Side-chain swaps in a nanobody against a DUF6514 family protein

The starting design was a 121-residue nanobody (VHH), modelled with all three CDR loops against a largely helical face of a DUF6514 family protein from Oscillospiraceae.

Target: MRKWLVGEARCRASQARYYLLEEGPEEDGPSYGVQIELEGEEAAVRDLSPSRERVEDLAEALVRGAVTPVSLRDIVDDWLLG

Starting design: QVQLQESGGGLVQPGGSLRLSCAASGFTSRDLFMYWVRQAPEKGLEWVSTILWNSGKTYYKESVKGRFTVSRDNAKNTLYLQMNSLKPEDAAQYYCATGGGPFDDPEPIYRGQGTQVTVSS

Co-folded model of the target and the binder:
Amino acid sequence: MRKWLVGEARCRASQARYYLLEEGPEEDGPSYGVQIELEGEEAAVRDLSPSRERVEDLAEALVRGAVTPVSLRDIVDDWLLG
Amino acid sequence: QVQLQESGGGLVQPGGSLRLSCAASGFTSRDLFMYWVRQAPEKGLEWVSTILWNSGKTYYKESVKGRFTVSRDNAKNTLYLQMNSLKPEDAAQYYCATGGGPFDDPEPIYRGQGTQVTVSS
């Protein structure tokens, strides 16, 4: 698994960090997810899409919205419907 | 680039109803959520309700559940807050917002000028 910082956002009196995650079964190619870190909390959703670009777009939207770790699953579930 | 303008506030009696509107421009499918916050005199911002943009899933502060309904009209790019059974404690300046923390301790990146809700006999 590989992890890249996509961006940061101010959240409360601290800084949230947003990451792209890559996991790669060779047969199906890589799969991408997202991760948020804030004040010692973290949340991740793995295996969202084989499209790096689509999951990077989600990660950038997470940054724009300053999404918190506790909110991540609800936001991702909403994103999957769109 | 996002611009938000609230309307529909006014004076109502306890138990009355109001419907707030928020006209949004520059808001797109790349944005994930909108929400309502309110501020009473000499108090901080208080989160009221959130709606997720794609599914329309809604969330409410416990004290307004069952009384307030948030909704949206994607074609008009407009957010609504239907407020029923209003109480004196609901009196505040109401803002629609996006960005920041949509569920707790809100720090909106974008908000409008607000619309005043007054509840008195």

Every structure and outcome here is a computed prediction, and none has been tested experimentally. Residues are numbered sequentially along each chain, not by an antibody scheme.

In the binder's CDR1, Leu32 and Phe33 covered a nonpolar patch formed by target Ala61, Leu62, Val67 and Ile75. CDR2 gathered around target Asp74 and Asp78, while CDR3 reached target Gly65, Ser71 and Arg12.

The first variant made the swap L52V in CDR2, where Leu52 had rested against target Asp74 and Asp78. Predicted affinity went down. The variant could not be placed reliably on the target, so its contacts were unknown, but the shorter valine may have failed to reach the helix.

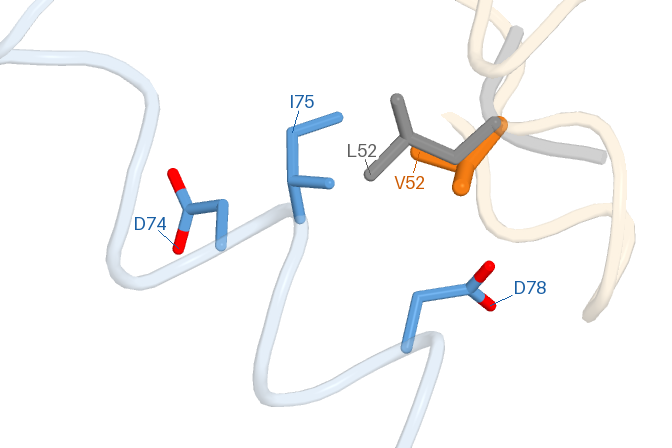
L52V beside target Asp74, Ile75 and Asp78, with the old side chain in gray, the new one in orange and target residues in blue. Throughout, dashed lines are the polar contacts of just the one model drawn; the description keeps to bonds found in a majority of the models.

Y110W enlarged a CDR3 tyrosine that had made no consistent contact with the target. The change helped predicted binding and was carried forward. Trp110 only grazed target Arg64, and binder Arg30 lost its backbone hydrogen bond to that residue. A broader ring may have offered the arginine more surface, though so light a contact hardly explained the gain.

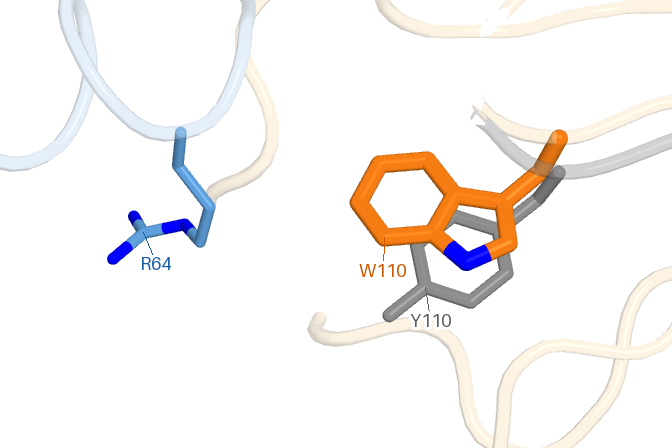
Y110W beside target Arg64.

G100N, D104L and D105E came together in CDR3. Gly100 had shared a backbone hydrogen bond with target Gly65, and both aspartates by now only brushed target Arg12. With these swaps, the binder was predicted to grip the target worse. Asn100 lost the backbone bond, Leu104 lay against target Cys11 and Ala66, and Glu105 still skimmed Arg12. Binder Lys57 gained a salt bridge to target Asp74, while binder Glu107 lost a hydrogen bond to the Arg12 backbone. Glycine may have allowed the backbones to meet, but no swap was tested alone.

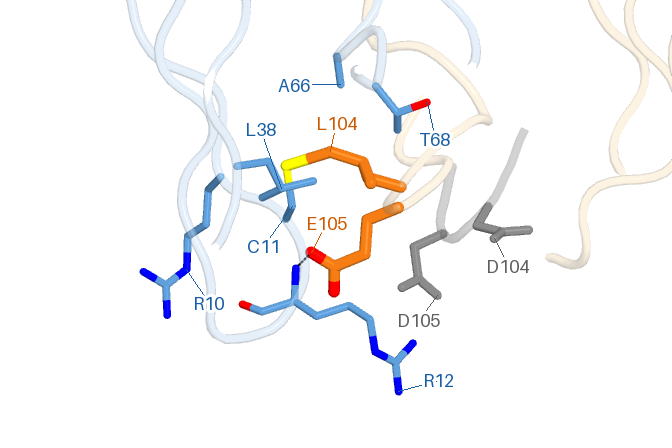
D104L and D105E near target Cys11, Arg12 and Ala66, with the old binder laid onto the new pose.

Y59P replaced a CDR2 tyrosine that had leaned on target Asp74 and hydrogen-bonded to it. Relative to the best design so far, the modelled interaction was neither stronger nor weaker, and the swap was not kept. Pro59 made no lasting contact. Binder Trp53 and Gly56 gained backbone hydrogen bonds to target Asp78 and binder Lys57 settled against Asp74, while binder Asn54 lost contacts with target Asp78 and Gly82. This rearrangement may have offset the missing tyrosine.

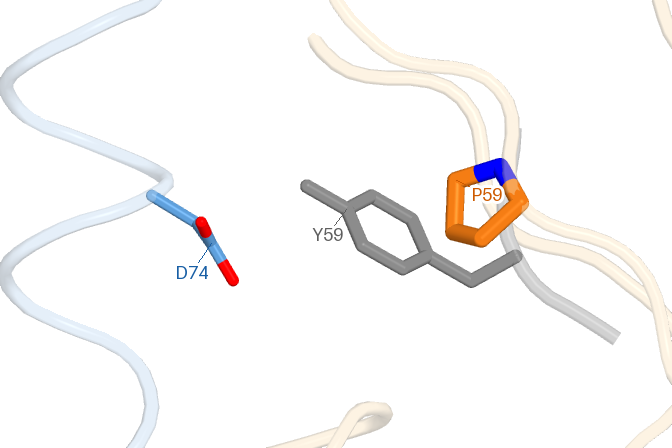
Y59P beside target Asp74.

L32Y put an aromatic ring in CDR1, where Leu32 had nestled among target Ala61, Leu62 and Ile75. The swap was predicted to leave the nanobody binding far less tightly. No dependable pose emerged. Tyrosine was probably too bulky, and its hydroxyl too polar, for this hydrophobic site between helices.

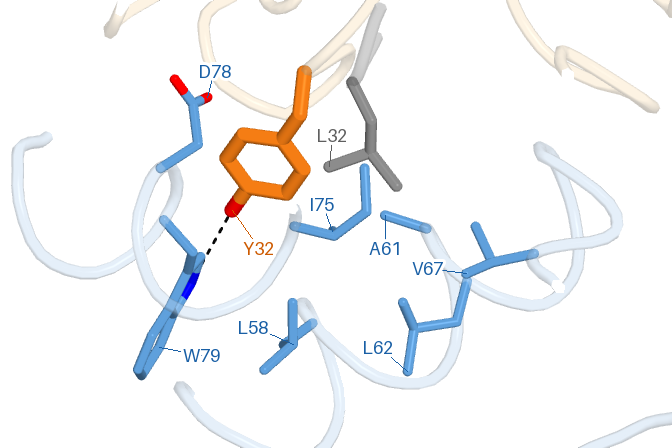
L32Y among target Ala61, Leu62, Val67 and Ile75.

S55D altered a CDR2 serine that had hydrogen-bonded to target Asp78 through both backbone and side chain. Computed affinity decreased against the best design so far. The variant's placement was uncertain, but exchanging a hydroxyl donor for a negative charge beside Asp78 would plausibly turn attraction into repulsion.

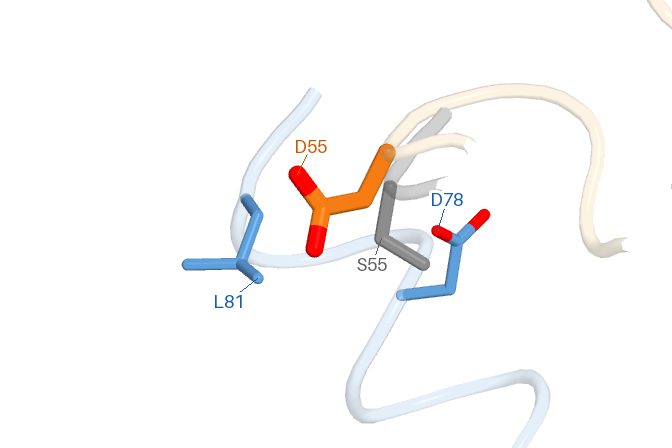
S55D beside target Asp78 and Leu81.

The next variant combined L32I in CDR1 with G99L and G101Y in CDR3. Leu32 had occupied its nonpolar site, Gly99 had grazed target Gly65, and Gly101 had bonded backbone to backbone with target Ala66. Predicted affinity fell. Ile32 kept target Ala61 and Ile75 but lost Leu62, Leu99 met target Arg64, and Tyr101 lay on target Cys11 and Ala66 without the backbone bond. Among other shifts, binder Arg30 regained its bond to Arg64, binder Asp31 lost a salt bridge to it, and binder Phe33 left Ile75. The added bulk may have disturbed a close fit, though no single swap could be blamed.

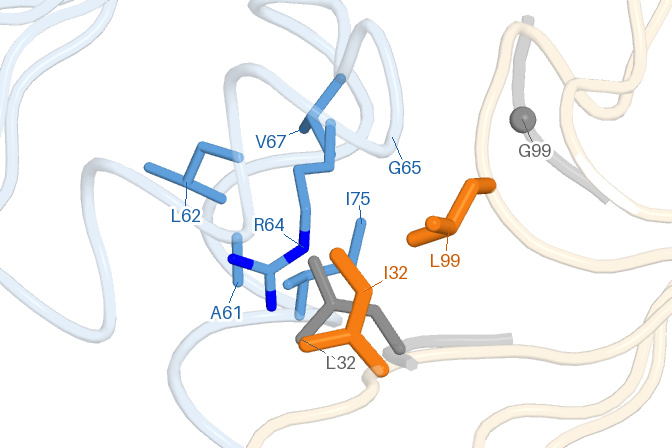
L32I and G99L near target Ala61, Leu62, Arg64, Gly65 and Ile75.

K57H exchanged a CDR2 lysine that had lightly touched target Asp74. The change hurt predicted binding. His57 had no regular partner, binder Gly100 gained a backbone bond with target Ala66, and binder Glu107 lost its bond to target Arg12. Losing a positive charge near an acidic helix may have mattered more than the faint contact suggested.

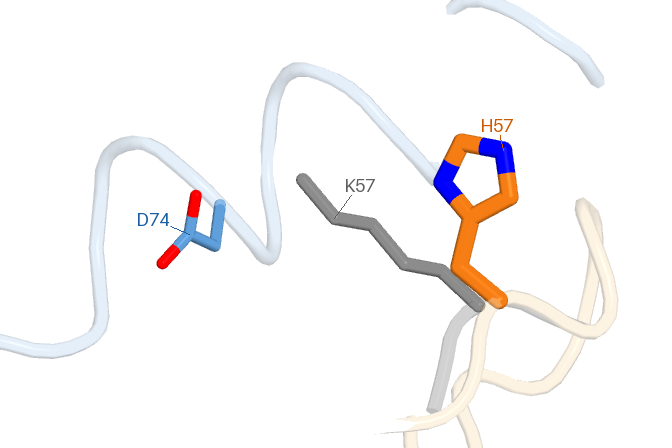
K57H beside target Asp74.

F103N replaced the CDR3 phenylalanine that had sat against target Ser71. With it, the binder was expected to grip the target far worse. There was no trustworthy pose to inspect. The ring probably covered target surface or braced the loop in a way that a small polar amide could not.

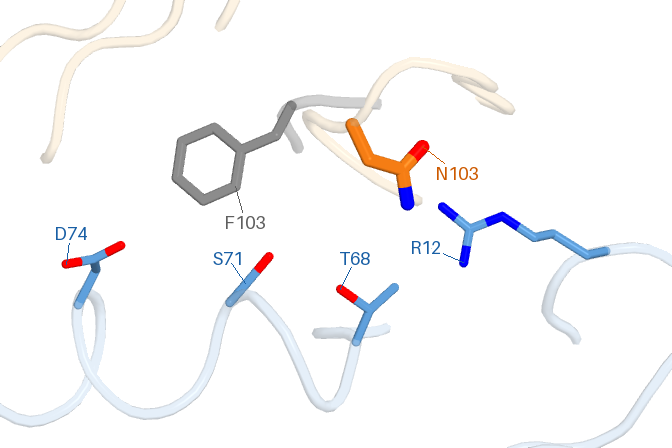
F103N near target Thr68, Ser71 and Asp74, with the variant laid onto the earlier design's pose.

Y59H returned to the tyrosine that had hydrogen-bonded to target Asp74. Compared with the best design so far, the predicted interaction was about as strong, and tyrosine stayed. His59 only brushed Asp74. Together with the proline result, this suggested that the hydrogen bond was dispensable.

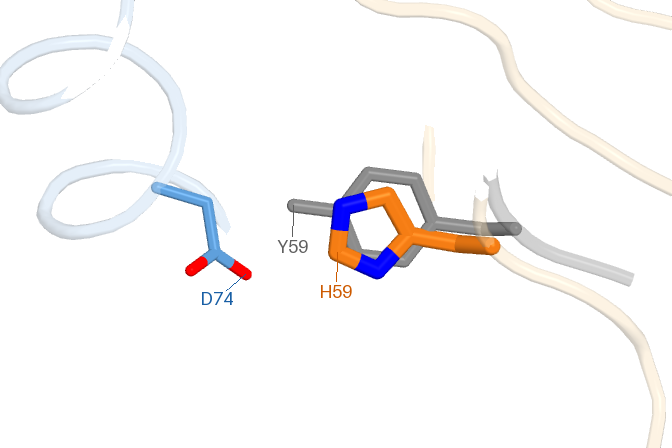
Y59H beside target Asp74.

D31N removed the charge from a CDR1 aspartate that had formed a salt bridge with target Arg64. The nanobody was predicted to bind about as tightly, and the swap was not adopted. Asn31 held no persistent contact. The bridge may have contributed little, as is common where water competes for both charges.

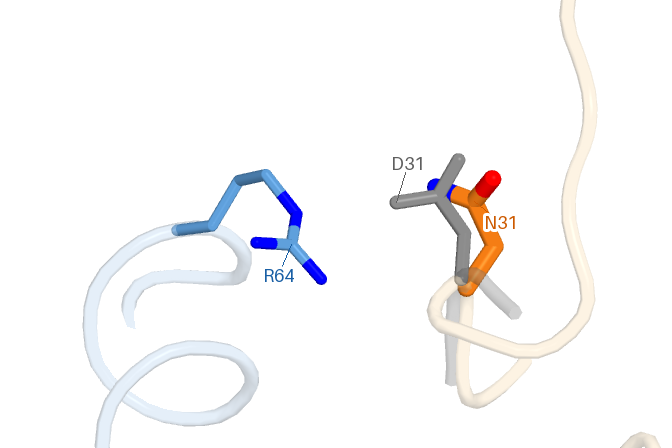
D31N beside target Arg64.

W53R and N54V in CDR2 arrived with E107W in CDR3. Trp53 had skimmed target Asp78, Asn54 had hydrogen-bonded to Asp78 and touched target Gly82, and Glu107 had bonded to the backbone of target Arg12. Computed affinity increased greatly, and all three swaps joined Y110W in the best design so far. Arg53 still only skimmed Asp78, Val54 kept the backbone bond to it and reached target Leu81, and Trp107 lay against target Cys11 and Arg12. Binder Arg30 gained a salt bridge with target Glu60 and contact with Ala61, while binder Leu32 lost target Leu62. New nonpolar packing and a more positive charge facing acidic helices could both have helped, but the credit could not be divided.

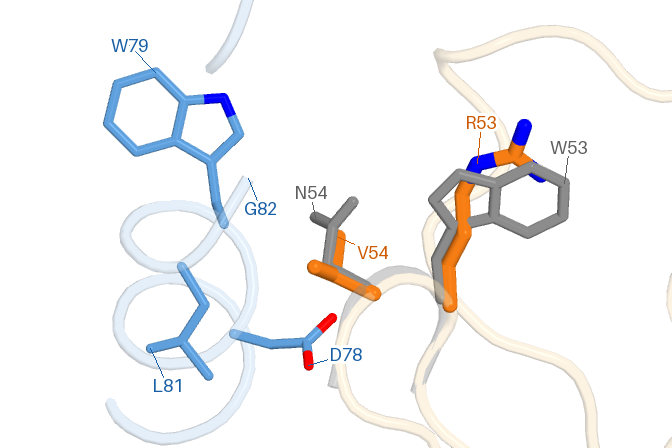
N54V and W53R near target Asp78, Trp79, Leu81 and Gly82.

V54R then replaced the valine that had rested on target Asp78 and Leu81. Predicted affinity stayed about level, and valine was retained. The new arginine kept the backbone bond to Asp78, touched target Trp79 and Gly82, and hydrogen-bonded to the Trp79 backbone. It also approached the target's own Arg54, and binder Asp105 lost a backbone bond to target Arg12. Repulsion and that loss may have cancelled the gains.

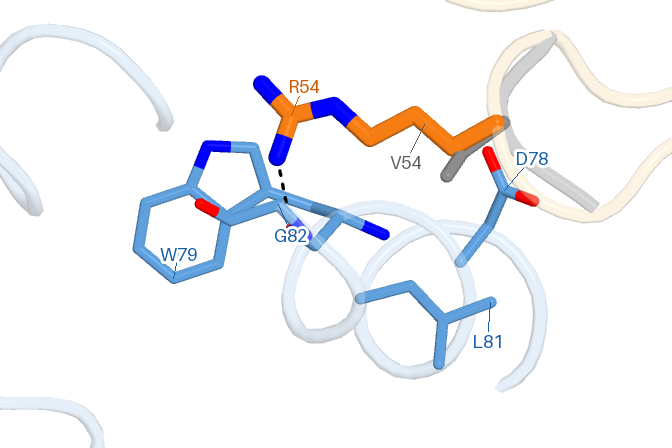
V54R near target Asp78, Trp79, Leu81 and Gly82.

G56A added a methyl group to a CDR2 glycine that had just reached target Asp78. The change hurt predicted binding severely. Ala56 touched Asp78 just as lightly, but over in CDR1, Arg30 lost its salt bridges to target Asp57 and Glu60. Local contacts did not explain the result. Glycine may have permitted a backbone turn on which the binder's seating depended.

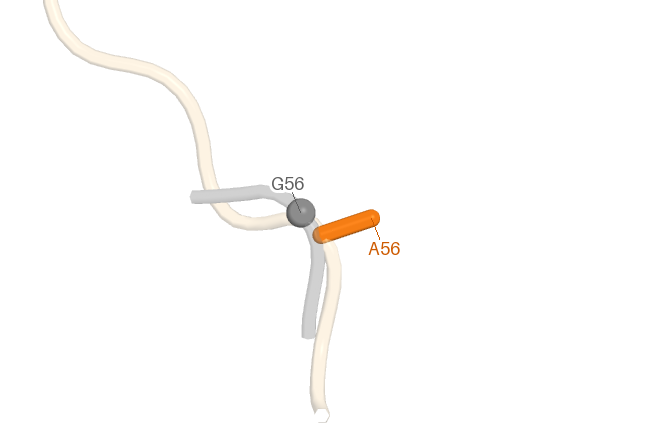
G56A, with no target residue close enough to be drawn.

W107F put a smaller ring where CDR3's Trp107 had lain against target Cys11 and Arg12. With this swap, the binder was predicted to grip the target better, and it became the best design so far. Phe107 kept both partners and added target Ala66 and Thr68, suggesting that the compact ring fitted more closely between these two stretches of the target.

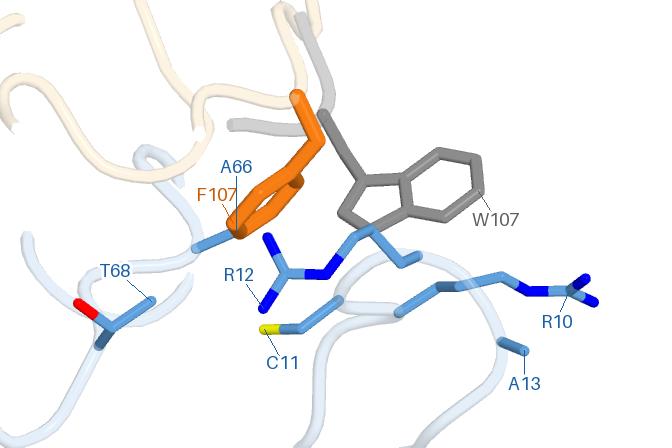
W107F among target Cys11, Arg12, Ala66 and Thr68.

L52K and G56E in CDR2 were combined with D105E in CDR3. Leu52 had rested on target Asp78, Gly56 had grazed it, and Asp105 had held target Arg12 by a salt bridge and a backbone hydrogen bond. Relative to the best design so far, the modelled interaction was far weaker. The binder took a different pose, with its Lys52 paired to target Glu56, Asp57 and Glu60, its own Glu56 without a stable partner, and its Glu105 making a backbone bond to target Lys3. The new CDR2 charges or the lost glycine may have spoiled the original fit.

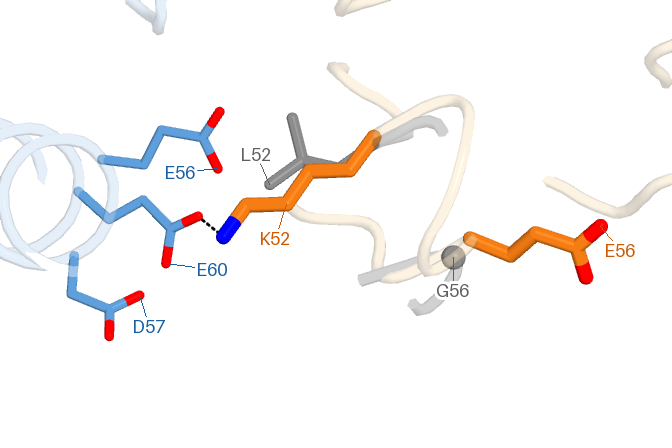
L52K and G56E with target Glu56, Asp57 and Glu60, the old binder laid onto the new pose.

R30D reversed the charge of the CDR1 arginine that had formed salt bridges with target Asp57 and Glu60 and touched Ala61. It was predicted to leave the nanobody binding far less tightly. Asp30 paired with target Arg64 instead, binder Asp31 lost its hold on that arginine, and binder Phe103 lost contact with target Asp74. The acidic pair probably repelled the aspartate.

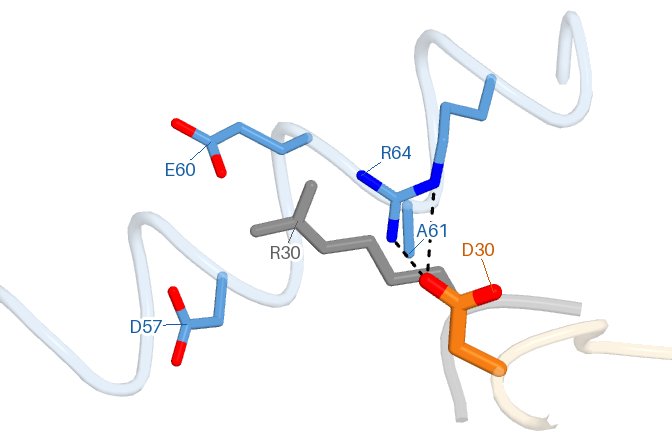
R30D near target Asp57, Glu60, Ala61 and Arg64.

The best design overall was the W107F variant, which differed from the start by W53R, N54V, E107F and Y110W. It was predicted to bind far better than the starting design, with a confidently modelled interface.

Final design: QVQLQESGGGLVQPGGSLRLSCAASGFTSRDLFMYWVRQAPEKGLEWVSTILRVSGKTYYKESVKGRFTVSRDNAKNTLYLQMNSLKPEDAAQYYCATGGGPFDDPFPIWRGQGTQVTVSS

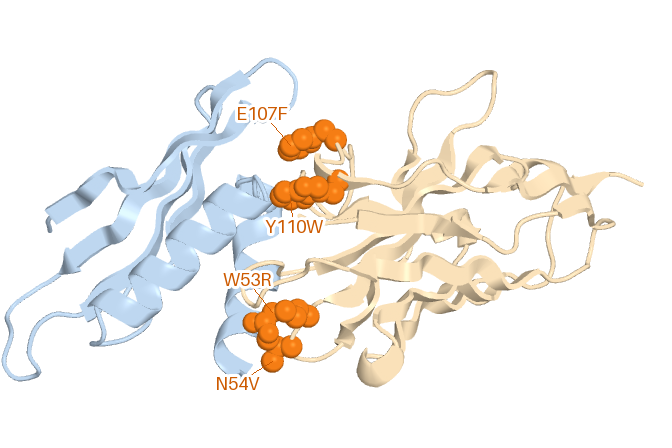
The final complex, with the target in pale blue, the binder in pale orange and side chains that differ from the start as orange spheres.

Taken together, the predictions favored a binder with Leu32 and Phe33 on the target's nonpolar patch around Ile75, Phe103 over target Ser71, and a ring at position 107 beside target Cys11 and Arg12, preferably phenylalanine. They preferred tryptophan to tyrosine at 110, near target Arg64. Along the acidic helices they favored a positive Arg30 facing target Asp57 and Glu60, Lys57 near target Asp74, and Leu52, hydrogen-bonding Ser55 and flexible Gly56 around target Asp78. Binder Arg53 and Val54 were favored only as part of a group, and positions 31, 54 and 59 tolerated the single swaps tried. The predictions argued against an acid at binder position 30 or 55, a bulky ring at 32, a shorter side chain at 52, a small polar residue at 103 and even a methyl at 56. Replacing the CDR3 glycines that lay against target Gly65 and Ala66 was also disfavored, though it was only tried alongside other swaps.